# A nanobody interface with a ParE-like toxin

The starting design is a 118-residue nanobody (VHH) that the model cannot place on its target with confidence. The target is a ParE-like toxin domain-containing protein from a bacterial type II toxin-antitoxin system. Binding was never measured, and every structure and effect described here is a computational prediction.

Target: MKIFQMMRFKNYAKKLPRHFQQVVLDAVEDIMANPDAGELKKGDLAGFRVHKFTMGRQLILMAYKVENDSLVLYQAGPHENFYKNLKRYLKEIGG

Starting design: QVQLQESGGGLVQAGGSLRLSCAASAAISSFDYMGWYRQAPGKERAAAAAALRGRPYYAADSVKGRFTISRDNAKNTVYLQMNSLKPEDTAVYYCAALSLFVVDEPYWGQGTQVTVSS

In silico complex, binder last:
């Protein structure tokens, strides 16, 4: 399975301390091992899955799609406003 | 800045084995993704096998069970063990490396030719 990251995901992960980047990579490896682990979303976010993991003492959500044997990482961040921010991002990139 | 150099290619009879090596000019522990790609004559370069942080996670259907990716951090080297080789495995094999959150595109090696005769 190939891995792609959208700019918003990359910019979030890039700014993390290296030890938190490793936590994000652990989460990526978890969904690569089981792509159906994330909760399948409906409605405006149809086709997206969201995986949850702990980073430090905070719950982090990670939105992704699996397309043509590729994992596409869209957004990661805390639960507050996560879906609102994701919907806004999808409108900005036209997809 | 990072240089990757493949070696270990050559001519081998069908059913034979080869081990490709990819030496890196920087510590391979700094890369999150390491993979092997191949390009047969007249075809596009395609992924053959890949690992994330040293754990194999991808193999093309045509090579599953025959090709094994591994690495040796102390030697800054990634390996592709190719067993039960077939003429259709004939290609130039490329090593690729990526720091997932830091760079947009992989570093590529120059390639090594593998030729499998029937």
């Amino acid at each position: 399975m190939k891995i792609f990251q959208m700019m918003r995901f990359k910019n979030y992960a890039k700014k993390l301390p290296r030890h938190f980047q490793q936590v994000v990579l652990d989460a990526v490896e978890d969904i690569m091992a089981n792509p159906d682990a994330g909760e399948l979303k409906k409605g405006d976010l149809a086709g997206f899955r969201v995986h949850k993991f702990t980073m430090g003492r905070q719950l982090i959500l990670m939105a992704y799609k699996v397309e043509n044997d590729s994992l596409v990482l869209y957004q990661a961040g805390p639960h507050e406003n996560f879906y609102k921010n994701l919907k806004r991002y999808l409108k900005e990139i036209g997809g | 800045q990072v240089q990757l150099q493949e070696s270990g290619g050559g001519l081998v009879q069908a059913g034979g084995s080869l081990r490709l090596s990819c030496a890196a000019s920087a510590a391979i522990s700094s890369f999150d993704y390491m993979g092997w790609y191949r390009q047969a004559p007249g075809k596009e370069r395609a992924a053959a096998a890949a690992a994330l942080r040293g754990r194999p996670y991808y193999a093309a259907d045509s090579v599953k069970g025959r090709f094994t990716i591994s690495r040796d951090n102390a030697k800054n080297t990634v390996y592709l063990q190719m067993n039960s080789l077939k003429p259709e495995d004939t290609a130039v094999y490329y090593c690729a490396a990526l720091s997932l959150f830091v760079v947009d595109e992989p570093y590529w090696g120059q390639g090594t030719q593998v030729t499998v005769s029937s």

Residues are numbered sequentially along each chain, without an antibody numbering scheme, and belong to the nanobody unless assigned to the target. Each mutant is compared with the parent, the best design up to that point.

## The three binding loops

The first mutant combines p.Tyr57Trp in CDR2 with p.Leu100Tyr in CDR3, where the unsettled pose leaves neither old residue with a known partner. Predicted affinity decreases. The larger rings yield no reliable pose, so contacts cannot explain the loss.

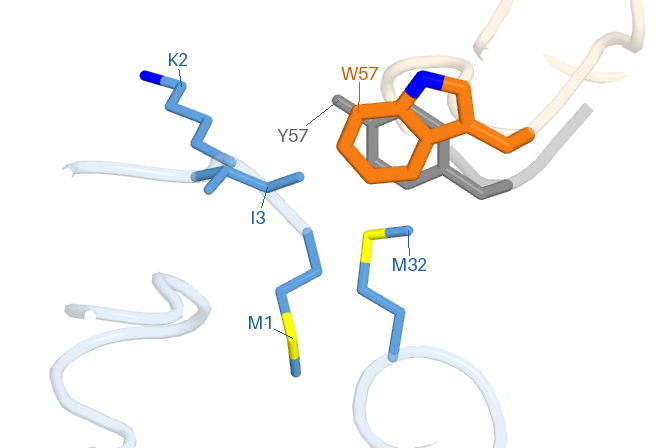
Close-up of p.Tyr57Trp with target Met1, Lys2, Ile3 and Met32, with the old side chain gray, the new one orange and target residues blue. Only one of the repeated predictions is pictured each time, with dashes for its possible hydrogen bonds; the text follows the consensus of the predictions, so the two can differ.

The edits p.Asp32Asn in CDR1 and p.Leu52Lys in CDR2 make the binder more positive, again at positions without defined contacts. The calculation disfavors the pair, and placement stays uncertain.

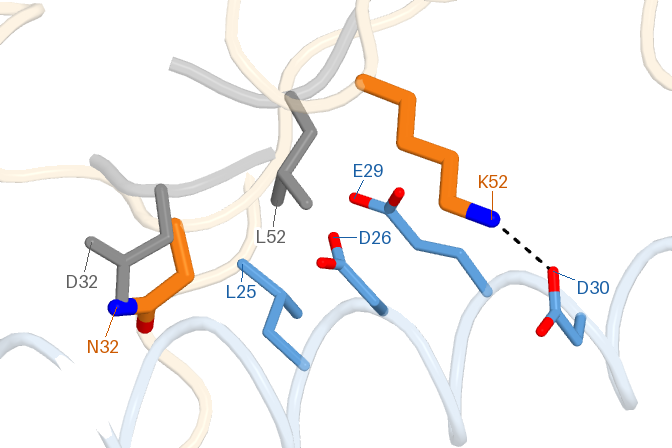
Edits p.Leu52Lys and p.Asp32Asn with target Leu25, Asp26, Glu29 and Asp30, the old binder overlaid on the new pose.

In CDR3, p.Ser99Asn exchanges a hydroxyl with no assigned partner for an amide. Predicted binding is essentially unchanged. No dependable pose emerges, and the starting design remains the parent.

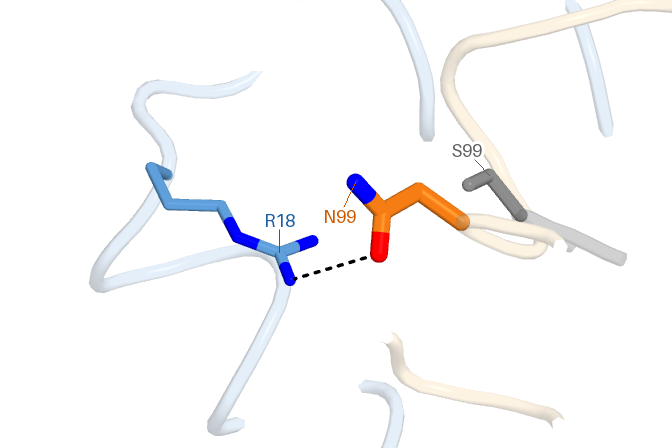
Edit p.Ser99Asn with target Arg18.

Charges replace two hydrophobic residues of unknown role in p.Tyr57Arg and p.Leu100Glu. This is computed to be unfavorable, and the complex is still poorly defined.

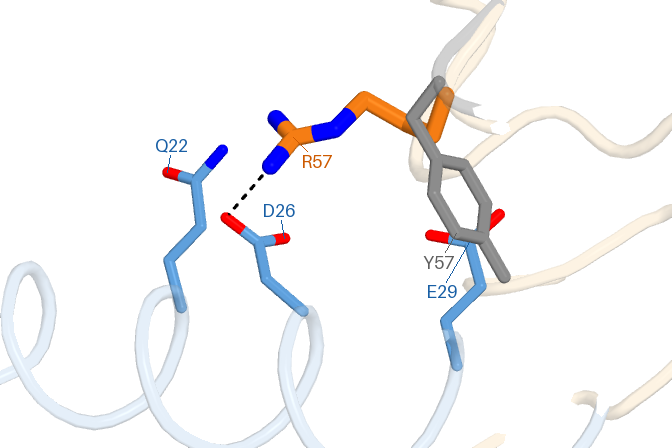
Edit p.Tyr57Arg with target Gln22, Asp26 and Glu29, the old binder overlaid on the new pose.

Two aromatic rings, neither reliably placed, are removed by p.Tyr57Met and, in CDR3, p.Phe101Asp. Predicted binding is reduced, with no trustworthy structure to show why.

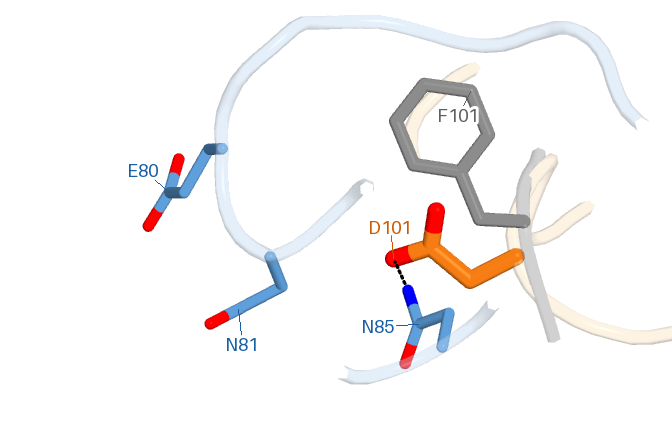
Edit p.Phe101Asp with target Glu80, Asn81 and Asn85, the old binder overlaid on the new pose.

The edit p.Val103Asp puts a carboxylate at a CDR3 position with no established contact. Predicted affinity increases, and this mutant becomes the parent. The binder now adopts a confident pose, in which Asp103 makes a backbone hydrogen bond to target Lys10. An acid plausibly suits this helical patch, which also carries target Lys14.

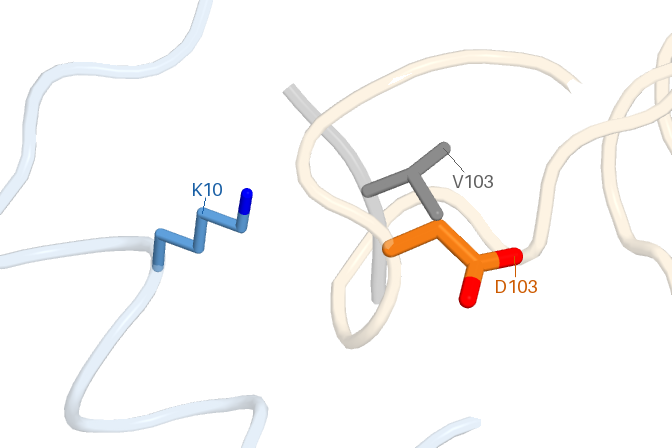
Edit p.Val103Asp with target Lys10.

## CDR2 and CDR3 on the target surface

The next mutant pairs p.Tyr57Trp with p.Asp103Lys. In the parent, Tyr57 lies against target Met1, Ile3 and Met32, while Asp103 bonds to target Lys10. Predicted affinity decreases sharply, and the pose becomes unreliable. Repulsion between lysines is a likely cause, although the bulky tryptophan may contribute.

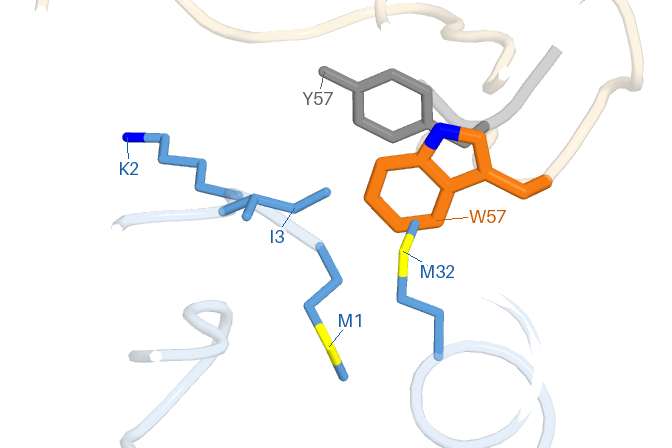
Edit p.Tyr57Trp with target Met1, Lys2, Ile3 and Met32.

The edits p.Arg53Leu and p.Glu105Pro alter CDR2 and CDR3, respectively. Arg53 forms salt bridges with target Asp26 and Glu29, hydrogen-bonds to target Gln22 and rests on target Leu25, whereas Glu105 has no stable partner. The calculation strongly disfavors this mutant and can no longer place it. Leucine cannot reproduce the polar contacts of arginine, and proline may also constrain CDR3.

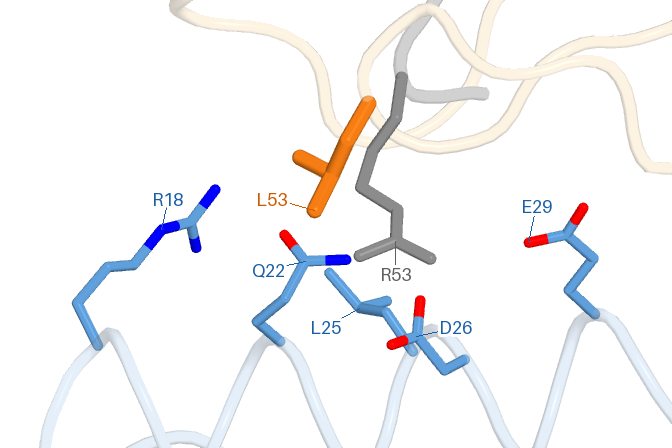
Edit p.Arg53Leu with target Arg18, Gln22, Leu25, Asp26 and Glu29.

Within CDR3, p.Phe101Ser accompanies p.Asp104Glu. Phe101 nestles among target Phe9, Ala13, Gln21, Val24 and Leu25, and Asp104 forms a salt bridge with target Lys10. Predicted binding is greatly reduced, leaving no settled pose. Since glutamate retains the charge, loss of the ring from a largely hydrophobic site is the likelier explanation.

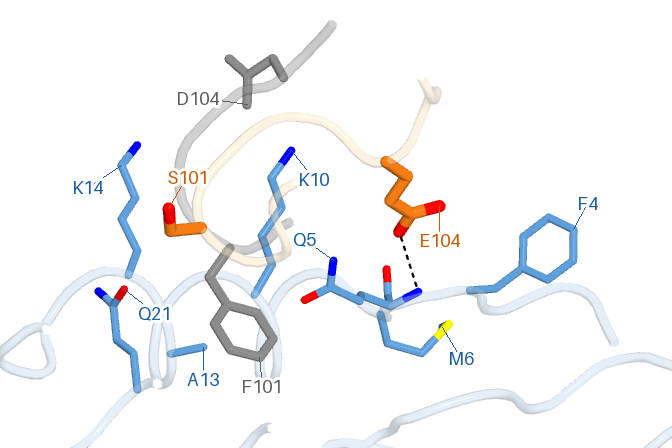
Edits p.Phe101Ser and p.Asp104Glu with target residues including Gln5, Lys10, Ala13 and Gln21.

In CDR2, p.Leu52Asp and p.Arg55Leu replace a leucine lying against target Leu25 and Glu29 and an arginine that grazes the same glutamate. The pair is expected to reduce affinity. Placement becomes uncertain, perhaps because the loop turns more negative beside an acidic surface.

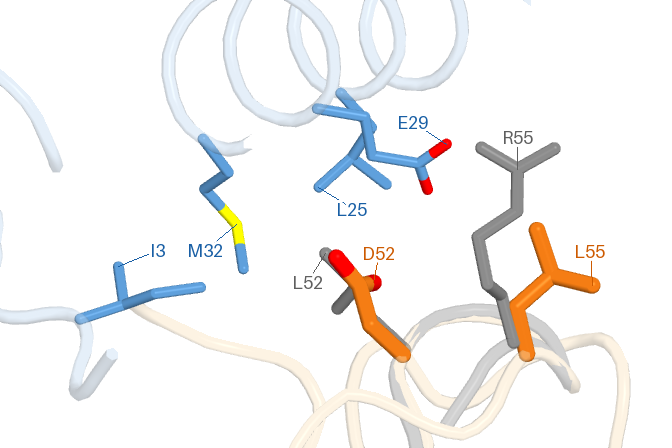
Edits p.Leu52Asp and p.Arg55Leu with target Ile3, Leu25, Glu29 and Met32, the mutant overlaid on the parent's pose.

## Position 53 and the surrounding loops

Here p.Arg53Leu is joined by p.Gly54Asp, changing both the arginine that bridges target Asp26 and Glu29 and a neighboring glycine without steady contacts. The result is computed to be highly unfavorable, and the pose dissolves. Removing a cation while adding an anion probably conflicts with those target acids.

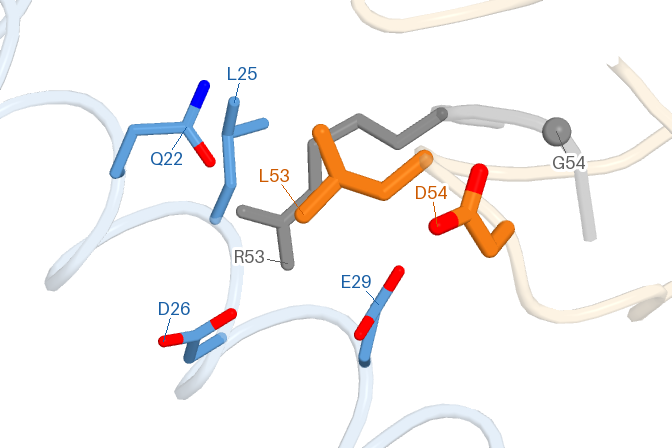
Edits p.Arg53Leu and p.Gly54Asp with target Gln22, Leu25, Asp26 and Glu29.

Another mutant combines p.Arg53Leu with p.Val102Ser, at a CDR3 valine that only brushes target Lys14 and Gln21. Predicted affinity decreases, and no firm pose remains. The missing arginine contacts are again the probable cause.

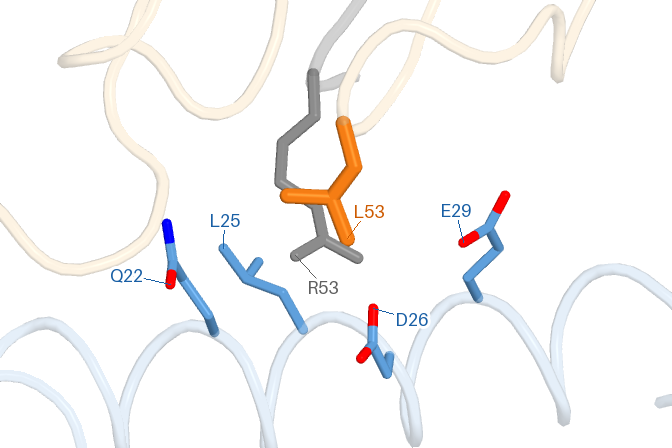
Edit p.Arg53Leu with target Gln22, Leu25, Asp26 and Glu29.

The edit p.Arg53Lys keeps the charge facing target Asp26 and Glu29, while p.Ser29Gly removes a CDR1 side chain with no lasting contact. Predicted binding is reduced, and the complex is ill defined. Lysine may be unable to engage several partners as a guanidinium group does, though added flexibility at position 29 could also matter.

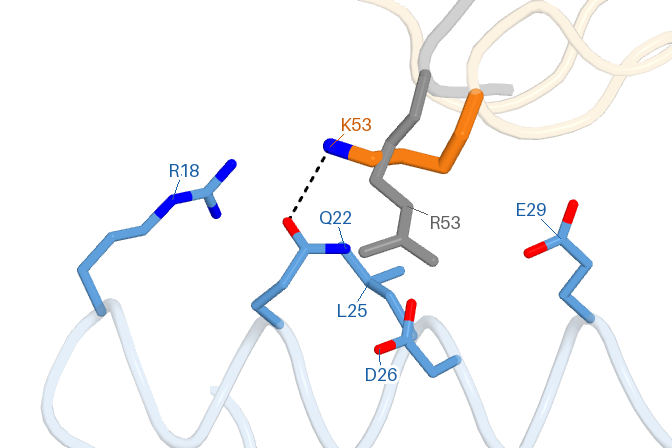
Edit p.Arg53Lys with target Arg18, Gln22, Leu25, Asp26 and Glu29.

With p.Arg53Tyr and p.Val102Trp, aromatic rings replace the salt-bridging arginine and the marginally engaged valine. A large drop in predicted affinity follows, along with loss of the pose. Tyrosine cannot form the salt bridges, and tryptophan may crowd the interface.

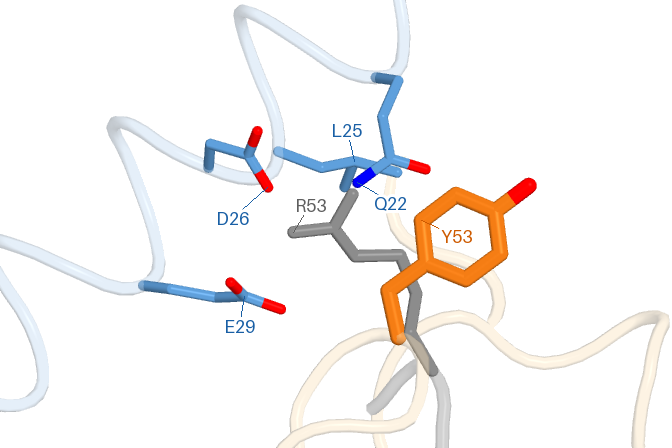
Edit p.Arg53Tyr with target Gln22, Leu25, Asp26 and Glu29.

## The basic helical face and the amino-terminal patch

The edits p.Ser30Arg and p.Tyr57Leu replace a CDR1 serine in slight contact with target Arg18 and the tyrosine covering target Met1, Ile3 and Met32. The calculation favors this mutant, which becomes the parent. Arg30 makes a backbone hydrogen bond to target Arg18. Leu57 keeps the packing against target Ile3 and Met32 and forms a hydrogen bond between its main chain and that of target Met1. A smaller hydrophobe may let the chains approach more closely, but the two edits cannot be credited separately.

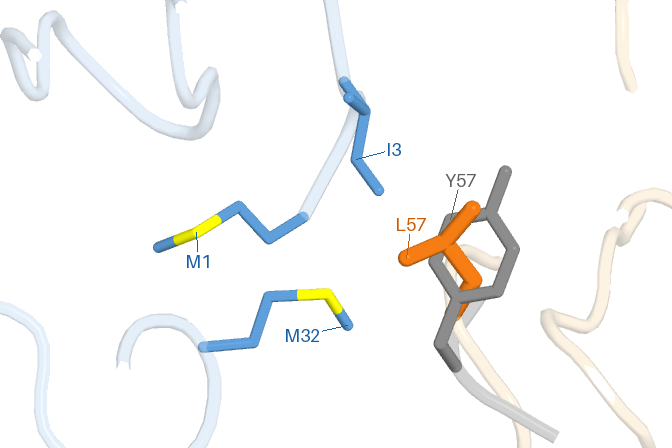
Edit p.Tyr57Leu with target Met1, Ile3 and Met32.

Now p.Ser99Asn and p.Val102Ser appear together, at residues that only skim target Arg18 and Gln21, respectively. Predicted binding is improved, and both are carried forward. Asn99 remains marginal, while Ser102 makes a backbone hydrogen bond to target Lys10. Phe101 gains packing against target Gln5 and a backbone hydrogen bond to target Gln21, and Asp103 leans on target Lys14, although the salt bridge from Asp104 to target Lys10 disappears. CDR3 seems to settle more closely as a whole. The earlier loss with Ser102 may therefore reflect the accompanying removal of Arg53.

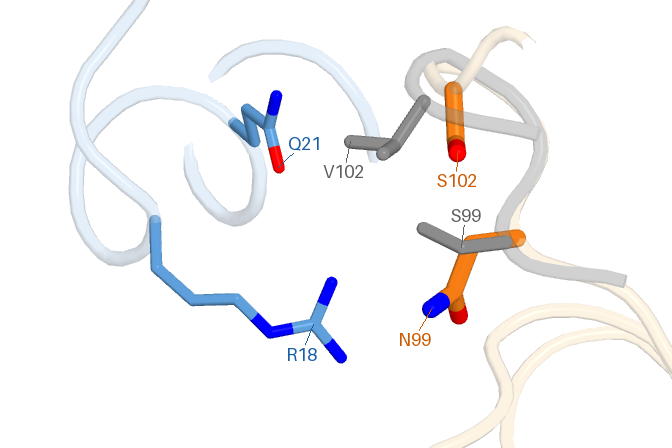
Edits p.Val102Ser and p.Ser99Asn with target Arg18 and Gln21.

Two acids are neutralized by p.Asp32Asn and p.Asp103Tyr. Asp32 forms a salt bridge with target Arg18 and touches target Leu25, while Asp103 both packs and pairs with target Lys14. This is computed to be unfavorable. Asn32 retains only the packing, and Tyr103 lies against target Met7, Lys10 and Lys14 and hydrogen-bonds to target Asn11. The pose shifts: Tyr33, Tyr37 and Leu52 gain contacts, but Arg30 loses its bond to target Arg18 and Leu57 leaves target Met1 and Ile3. The new packing apparently cannot offset these losses and the two missing salt bridges.

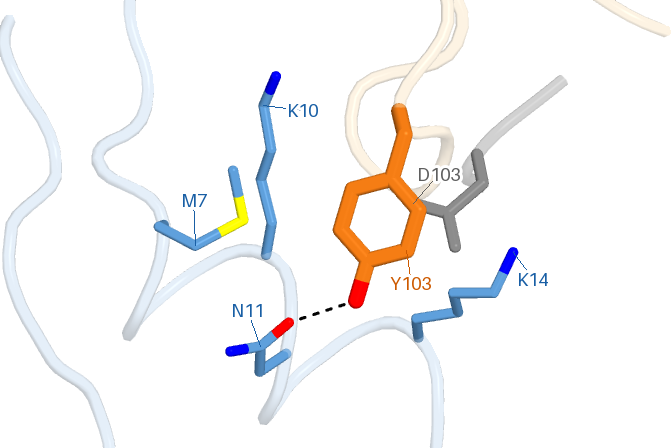
Edit p.Asp103Tyr with target Met7, Lys10, Asn11 and Lys14.

The pair p.Asn99Ile and p.Phe101Glu changes an asparagine at the fringe of target Arg18 and the ring seated between target Phe9, Val24 and Leu25. It is expected to reduce affinity severely. The model cannot place this mutant, probably because burying a carboxylate in the hydrophobic site is costly.

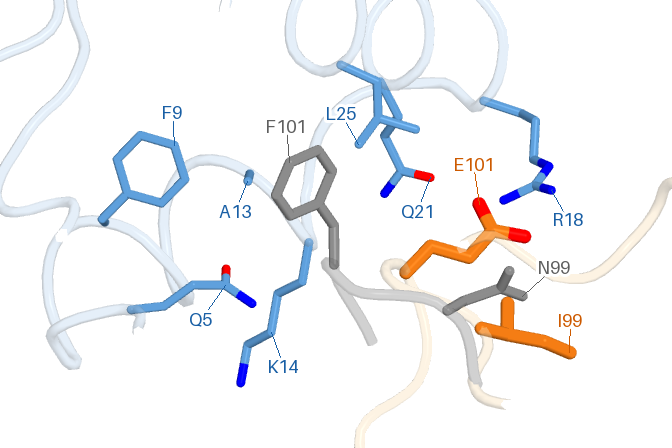
Edits p.Phe101Glu and p.Asn99Ile with target residues including Phe9, Ala13, Arg18 and Leu25, the mutant overlaid on the parent's pose.

## Loop residues behind the contact surface

The edits p.Tyr33Val in CDR1 and p.Leu98Ser in CDR3 shrink two side chains that have no steady target contact. Predicted affinity increases, and both edits are kept. Neither new residue engages the target consistently, though Arg55 now reaches target Met32. The contacts do little to explain the gain, which may arise indirectly through loop shape.

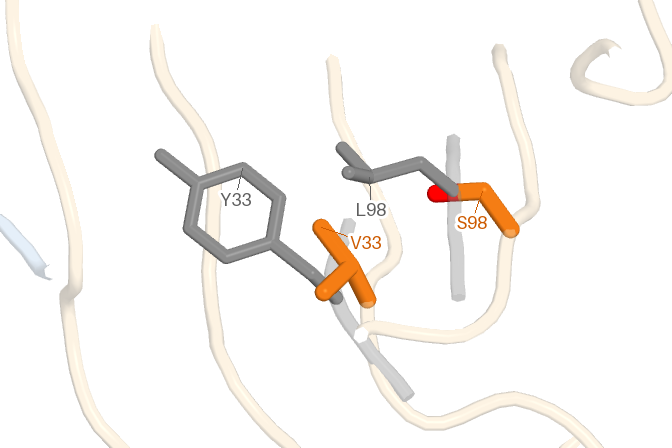
Close-up of p.Tyr33Val and p.Leu98Ser, with no target residue near enough to be drawn.

## The assembled interface

The best design overall carries p.Ser30Arg, p.Tyr33Val, p.Tyr57Leu, p.Leu98Ser, p.Ser99Asn, p.Val102Ser and p.Val103Asp. Its interface is modelled with confidence, and its predicted binding is greatly improved over the start.

Final design: QVQLQESGGGLVQAGGSLRLSCAASAAISRFDVMGWYRQAPGKERAAAAAALRGRPLYAADSVKGRFTISRDNAKNTVYLQMNSLKPEDTAVYYCAASNLFSDDEPYWGQGTQVTVSS

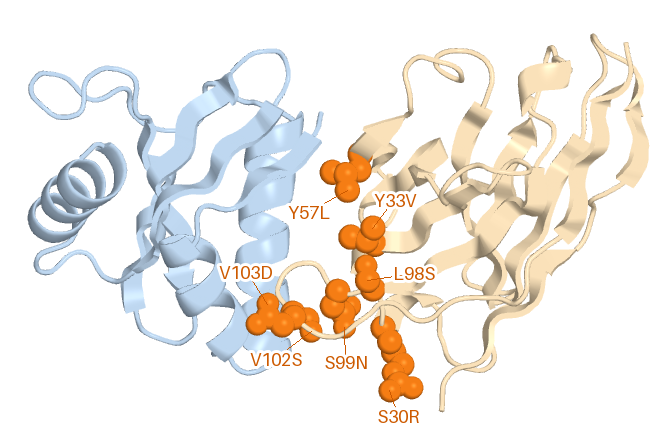
The final complex, with the target pale blue, the binder pale orange and side chains that differ from the start as orange spheres.

The predictions favor a hydrophobic center flanked by complementary charges. Phe101 supplies the central ring, against target Phe9, Ala13, Val24 and Leu25. Arg53 and Arg55 meet the acidic patch of target Asp26 and Glu29, with Leu52 packing on target Leu25 nearby. Acids serve the basic patches: Asp103 pairs with target Lys10 and Lys14, and Asp32 with target Arg18, which also hydrogen-bonds with Arg30 and Asn99. Leu57 and Leu100 cover target Ile3, and Tyr58 rests on target Lys2.

The calculations argue against replacing Arg53, even with lysine, placing polar or charged residues at position 101, adding acids at positions 52 and 54, removing the acids at 32 and 103, or enlarging position 57 to tryptophan. These warnings rest on paired edits and remain inferences. The clearest single preference in the predictions is for aspartate over valine at position 103, facing the target's lysines.